Client: My nanobody covers a surface of helices and strands on an EthD family reductase from the Bacteroidota/Chlorobiota group.

The target, possibly one domain of the protein, is: MVKLVAMYKTPSDIEMFEKHYFEKHMPLVDVIPGLIKSEVSKLKVLPGTESEYYMMTEMYYEDMDAFNAAMGSPEGKASARDLANFAKNRVDFFLGKVK

The starting nanobody is: QVQLVESGGGSVQAGGSLRLSCAASGSISDISRYGWFRQAPGKEREGVAALNVDLEQTYYANSVKGRFTVSLDNAKNTVYLQMNSLKPEDTALYYCAASRNWFGGLLEPEEADYWGQGTQVTVSA

The two are predicted to dock like this:
């Protein structure tokens, strides 16, 4: 099992970010072929420390073949293109292998 | 279904500039990333610049940062590589490549779904 991790940096307008994310972005993610599940977490930093990250999304796929098919699909591309509307230059991506 | 044709290669002296072009045709709406690769004699093909159309971001190898700029003209479906402050070490056959996968920055050769035939760049001391 593999997962795509999106780490969103603190937005300048949290209300606008969350409205777009849940009303427009997540519907685009939900239709990506091969997506097993997605989990959205608002992040709280360890007290006494700093982080630029505000929210994390974990998107699960069965294997690398399913993941690559999803990233090449029209739906996967549409979700990526939508990032510019609310998180341009404010998101970091990771591919995780679930052990 | 995608064809990539490079042009603009040639010979320049060190410190000079060149602009390479990569004309894309066919099913180009499927392309998520364009990349420029180069291969010097006796060396492996290496990615030097990429443009992610879906993320609207550009990426550069450390060896060319600040000297090379990748861009896209949507009206002409043409990707450019502006190469400034050229060095003899930049001498290579330059290839345009494209990938349908949006997940990534610089392309690895294995990620390229389409390749051009290449254009030679020669930088003399």
């Amino acid at each position: 099992m593999v997962k795509l991790v999106a780490m969103y940096k603190t937005p300048s307008d949290i209300e606008m970010f969350e409205k777009h994310y849940f009303e427009k972005h997540m519907p685009l993610v939900d239709v990506i072929p091969g997506l097993i599940k997605s989990e959205v977490s608002k992040l709280k930093v360890l007290p006494g420390t700093e982080s630029e990250y505000y929210m994390m999304t974990e998107m699960y796929y069965e294997d690398m073949d399913a993941f690559n098919a999803a990233m090449g699909s029209p739906e996967g591309k549409a979700s990526a293109r939508d990032l510019a509307n609310f998180a341009k230059n404010r998101v970091d991506f990771f591919l995780g292998k679930v052990k | 279904q995608v064809q990539l044709v490079e042009s603009g290669g040639g010979s320049v002296q060190a410190g000079g500039s060149l602009r390479l072009s990569c004309a894309a045709s066919g099913s180009i709406s499927d392309i998520s990333r364009y990349g420029w690769f180069r291969q010097a004699p006796g060396k492996e093909r290496e990615g030097v610049a990429a443009l992610n159309v879906d993320l609207e971001q550009t990426y550069y190898a450390n060896s060319v940062k600040g000297r090379f700029t990748v861009s896209l003209d949507n009206a002409k479906n043409t990707v450019y590589l502006q190469m400034n402050s050229l060095k003899p070490e930049d001498t290579a056959l330059y290839y345009c490549a494209a990938s349908r996968n949006w997940f990534g920055g610089l392309l690895e050769p294995e990620e390229a779904d389409y390749w051009g035939q290449g254009t030679q760049v020669t930088v003399s001391a």

Consultant: That surface offers hydrophobic side chains such as L4, F67, M71 and F93, along with the positive K77 and R81. Numbering runs sequentially along each chain, without an antibody scheme. Every structure and binding outcome here is computed, not measured. We compare each design with the reference, the best one so far.

Client: What about F103I in CDR3? F103 rests against target L4, F67, M71, F93 and L95.

Consultant: Computed binding drops sharply, and no reliable pose emerges. Isoleucine is hydrophobic too, but probably lacks the reach and flat face to span that patch.

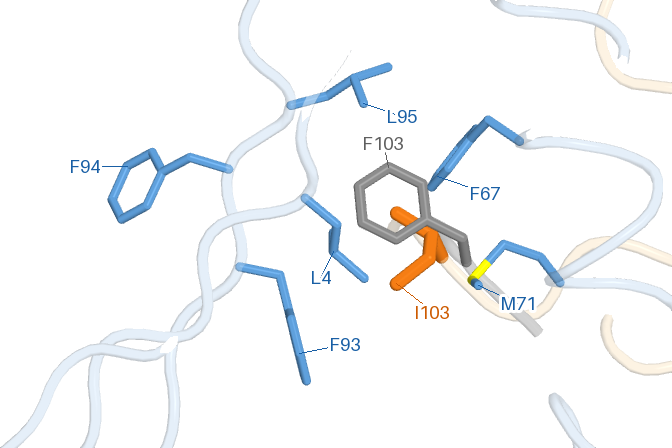
F103I near target L4, F67, M71, F93 and L95, with the old side chain gray, the new one orange and target residues blue. Dashes in these pictures mark polar contacts in a single prediction; only those that persist from model to model count as bonds in the text.

Client: And D54L in CDR2? D54 lies against target R81 and forms a salt bridge with it.

Consultant: It is predicted to weaken binding greatly, leaving the binder's placement uncertain. Leucine cannot pair with a positive charge, which may be why.

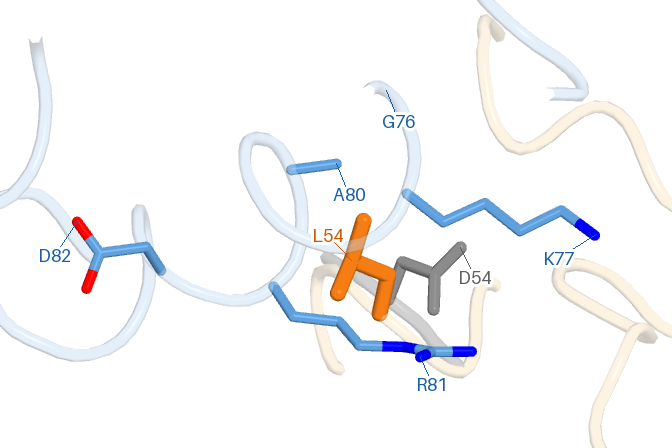
D54L overlaid on the reference pose, near target K77, A80 and R81.

Client: How does F103V fare in that same hydrophobic patch of the target?

Consultant: Computed binding falls steeply, with no dependable pose. Valine is smaller than isoleucine and likely leaves even more of the patch uncovered.

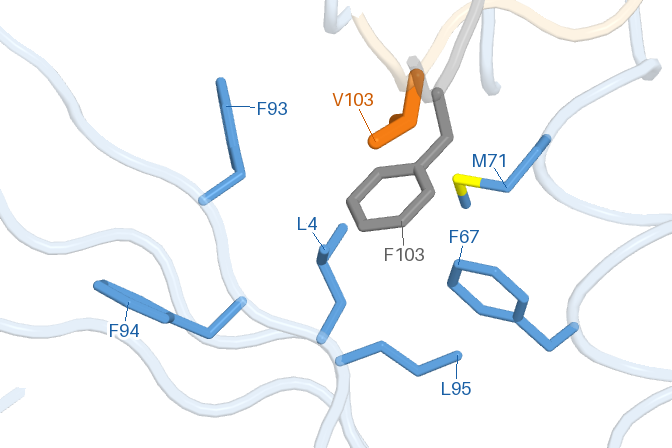
F103V overlaid on the reference pose, near target L4, F67, F93 and L95.

Client: N101 in CDR3 touches target M71. What does N101R do?

Consultant: It is predicted to strengthen binding greatly and becomes the reference. R101 lies against target N68 instead. Binder D54 gains a salt bridge to target K77, keeping the one to R81 though packing less against it. Binder I31 makes a backbone hydrogen bond to K77, replacing those from D30 and R100. The benefit may come from this wider resettling, since arginine itself gains no salt bridge.

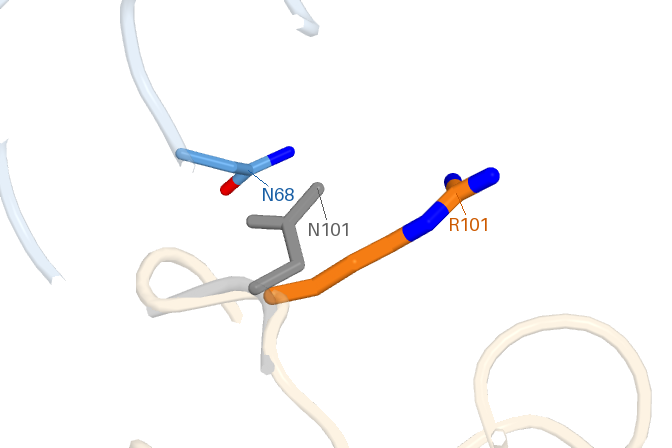
N101R beside target N68, with the old binder overlaid on the new pose.

Client: What about I31M in CDR1, where that backbone bond to target K77 sits?

Consultant: Computed binding goes up, so the reference is now N101R/I31M. M31 keeps the same bond and adds no contact, so the contacts do not explain the gain.

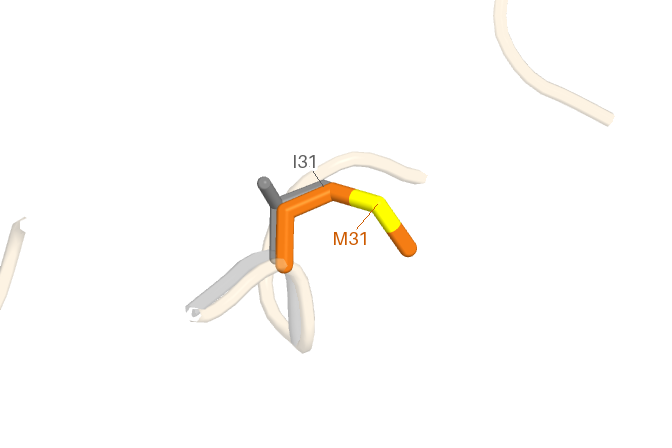
I31M, with no target residue close enough to be drawn.

Client: F103 now meets target L4, F67, F93, F94 and L95. What happens with F103W?

Consultant: Predicted binding is much weaker, and no trustworthy pose is found. Tryptophan is aromatic but bulkier. Together with isoleucine and valine, it suggests a site that fits phenylalanine's size and shape closely.

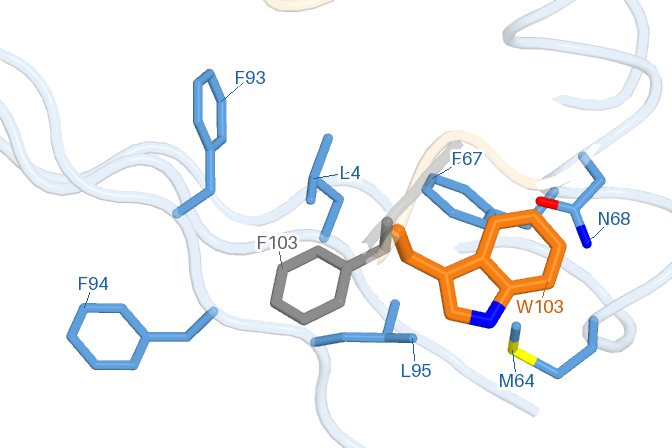
F103W overlaid on the reference pose, near target L4, F67, F93, F94 and L95.

Client: And D54E? D54 packs against target K77 and pairs with both K77 and R81.

Consultant: Computed binding goes far down. E54 touches target K77, A80 and R81, but forms a salt bridge only with K77. Binder E56 gains one with target K88, while the backbone bonds from binder M31 to K77 and W102 to N68 disappear, as does binder D30's contact with G72. The extra carbon probably misplaces the charge.

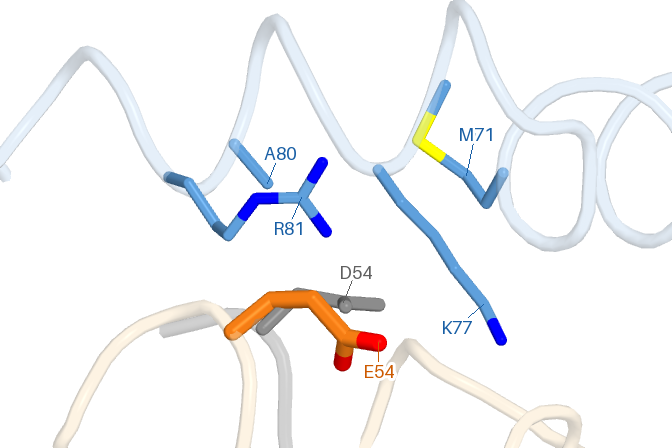
D54E near target M71, K77, A80 and R81.

Client: What does R101S do, given that R101 lies against target N68?

Consultant: It is predicted to weaken binding substantially. S101 touches target M71, as asparagine did. Binder D54 and E56 gain packing, but D30, L55 and W102 lose contact with target G72, F93 and F67, respectively. Arginine's length may support a seating that the shorter side chains do not.

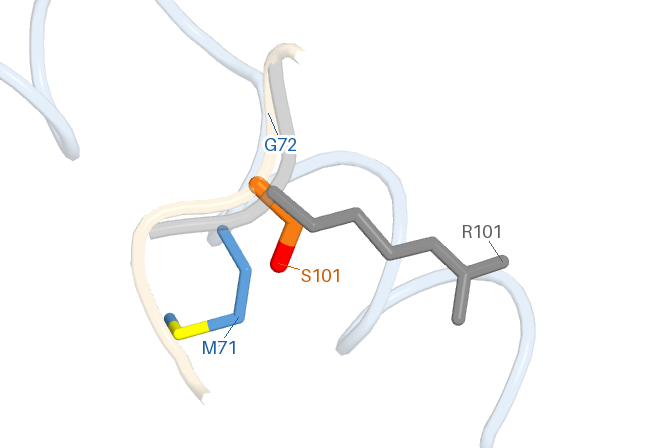
R101S near target M71 and G72, with the old binder overlaid on the new pose.

Client: W102 in CDR3 covers target L4, F67, M71 and F93, and its backbone bonds to N68. How about W102L?

Consultant: Computed binding plunges, and the complex has no convincing pose. Leucine likely cannot replace a broad ring that reaches across both helix and strand residues.

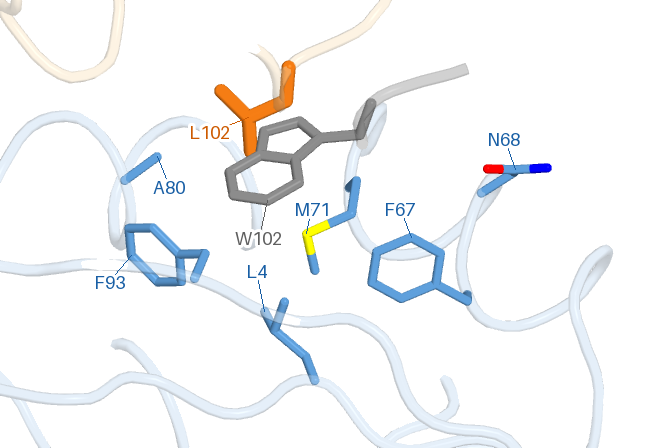
W102L near target L4, F67, N68, M71 and F93.

Client: What about D54L on this reference, where D54 pairs with target K77 as well as R81?

Consultant: Once more predicted binding is far weaker, with no reliable placement. The likely cost is leaving two positive side chains without their acidic partner.

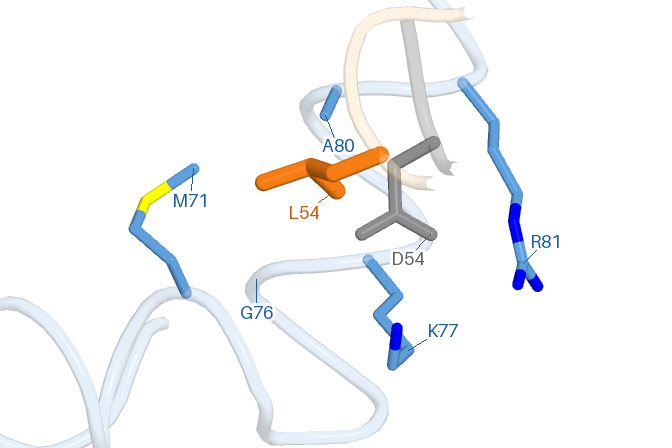
D54L overlaid on the reference pose, near target M71, K77, A80 and R81.

Client: Q57 in CDR2 only grazes target N89. What comes of Q57R?

Consultant: The mutation is predicted to strengthen binding, making N101R/I31M/Q57R the reference. R57 hydrogen-bonds to the backbone of target V91 and lies against F93. Its length probably lets it reach the strand, offering a hydrogen-bond donor and a packing surface together.

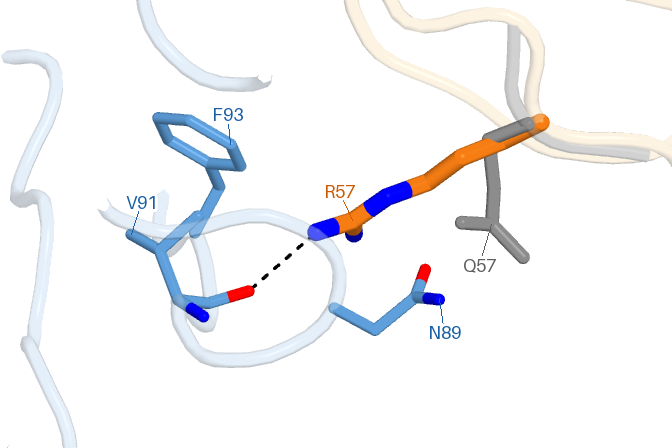
Q57R near target N89, V91 and F93.

Client: And V53H in CDR2? V53 just brushes target K77.

Consultant: Computed binding declines sharply. H53 makes no lasting contact with the target, and losing so faint a touch hardly explains the drop. The larger ring might disturb the loop carrying binder D54.

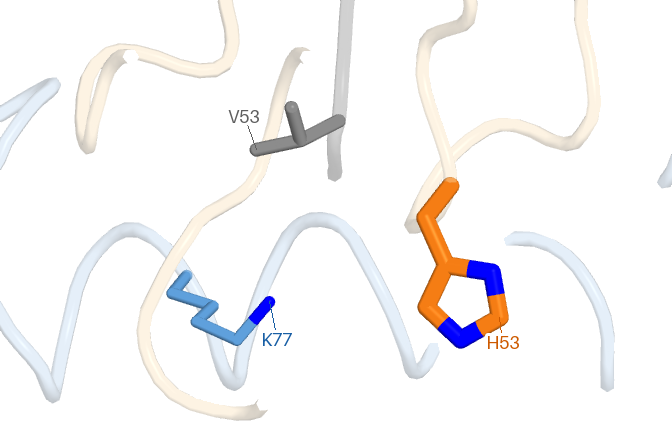
V53H beside target K77.

Client: How does R57P fare, given R57's contacts with target V91 and F93?

Consultant: Computed binding goes down. P57 holds no stable contact, and binder D30, L55 and R101 lose their packing against target G72, F93 and N68, respectively. Proline cannot donate the hydrogen bond, and its rigid ring may also reshape CDR2.

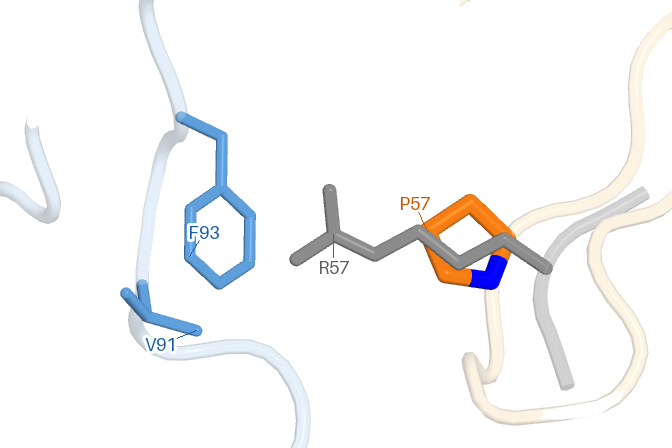
R57P near target V91 and F93.

Client: D30 in CDR1 rests against target G72. What about D30T?

Consultant: Predicted binding is essentially unchanged, so the reference stays. T30 only skims target G72 and K77, suggesting that neither the charge nor close packing matters much here.

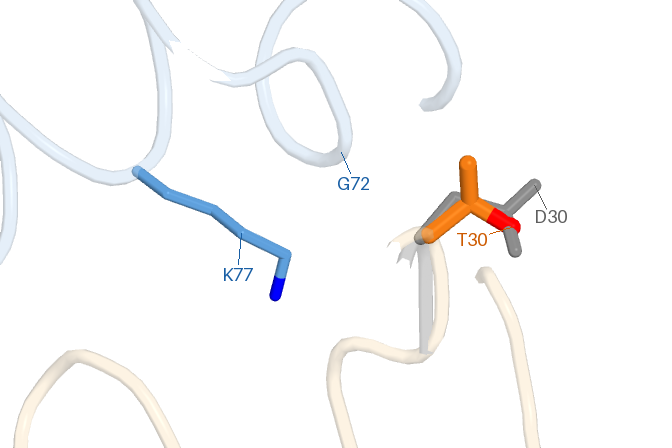
D30T near target G72 and K77.

Client: And D54N? D54 now packs against and forms salt bridges with both target K77 and R81.

Consultant: It is predicted to weaken binding greatly. N54 touches K77 and hydrogen-bonds to R81, but both salt bridges are gone. The backbone bond to K77 passes from binder M31 to S29, and binder D30 and R101 lose their packing. Asparagine is nearly aspartate's size, so the missing charge is the likely cause.

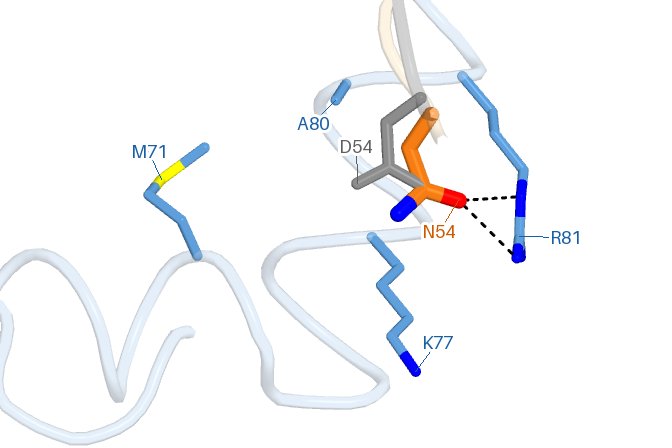
D54N near target M71, K77, A80 and R81.

Client: What does D54I do to those same pairings with target K77 and R81?

Consultant: Computed binding falls a long way. The pose shifts, and I54 lies against target A80 and R81. Binder E56 pairs with target K88 and binder R100 makes a backbone bond to K77, but binder D30, M31 and R57 lose contacts with G72, K77 and F93, respectively. Hydrophobic packing apparently cannot replace the two salt bridges.

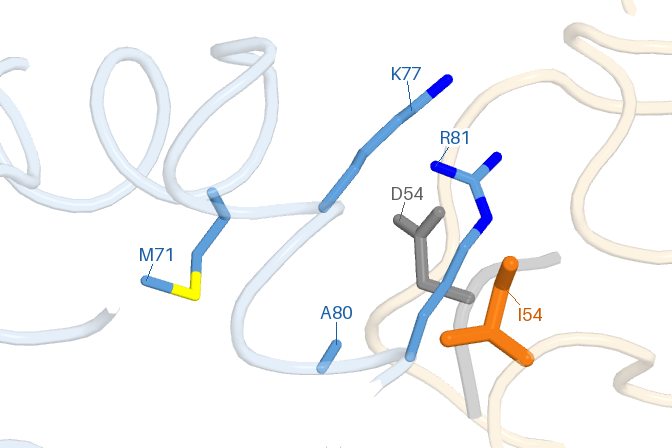
D54I near target M71, K77, A80 and R81.

Client: What about D30N, where the aspartate touches target G72?

Consultant: Computed binding holds about level, and the reference keeps D30. N30 still touches G72. The swap that is so costly at binder position 54 is tolerated here, probably because D30 has no salt bridge to lose.

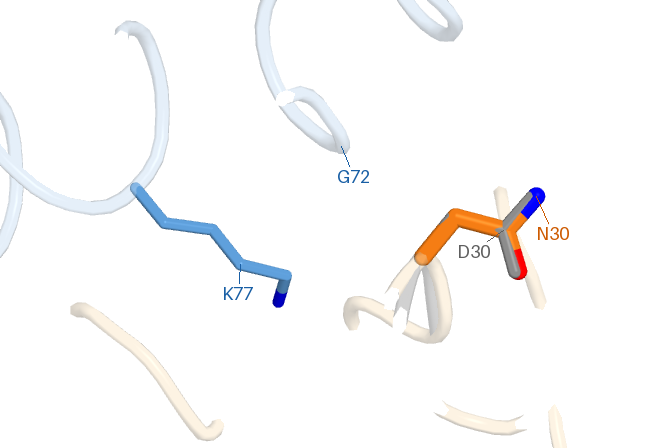
D30N near target G72 and K77.

Client: Which design is best overall?

Consultant: It is N101R/I31M/Q57R, which has a confidently modelled interface and is predicted to bind far more strongly than the start.

Its sequence is: QVQLVESGGGSVQAGGSLRLSCAASGSISDMSRYGWFRQAPGKEREGVAALNVDLERTYYANSVKGRFTVSLDNAKNTVYLQMNSLKPEDTALYYCAASRRWFGGLLEPEEADYWGQGTQVTVSA

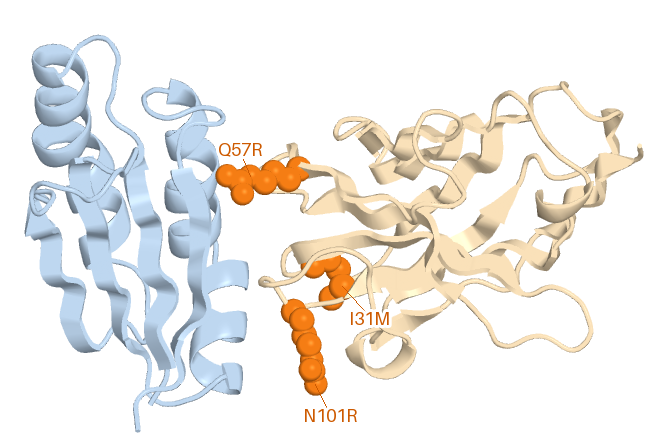
The whole final complex, with the target pale blue, the binder pale orange and the side chains that differ from the start as orange spheres.

Client: So what does this target want from a binder?

Consultant: The predictions favor two aromatic side chains on its hydrophobic patch: binder W102 over target L4, F67, M71 and F93, and binder F103 over L4, F67 and F93 through L95. Target K77 and R81 call for a short acidic partner, aspartate at binder position 54.

Around that core, they favor arginine at binder position 101, against target N68, and at 57, reaching target V91 and F93. Binder L55 also covers F93. Methionine is preferred to isoleucine at binder position 31 for unclear reasons, while position 30 accepts aspartate, threonine or asparagine.

In the binder, the predictions argue against leucine at 102, smaller or bulkier replacements at 103, and a neutral or longer side chain at 54. They also disfavor short side chains at 101, proline at 57 and histidine at 53.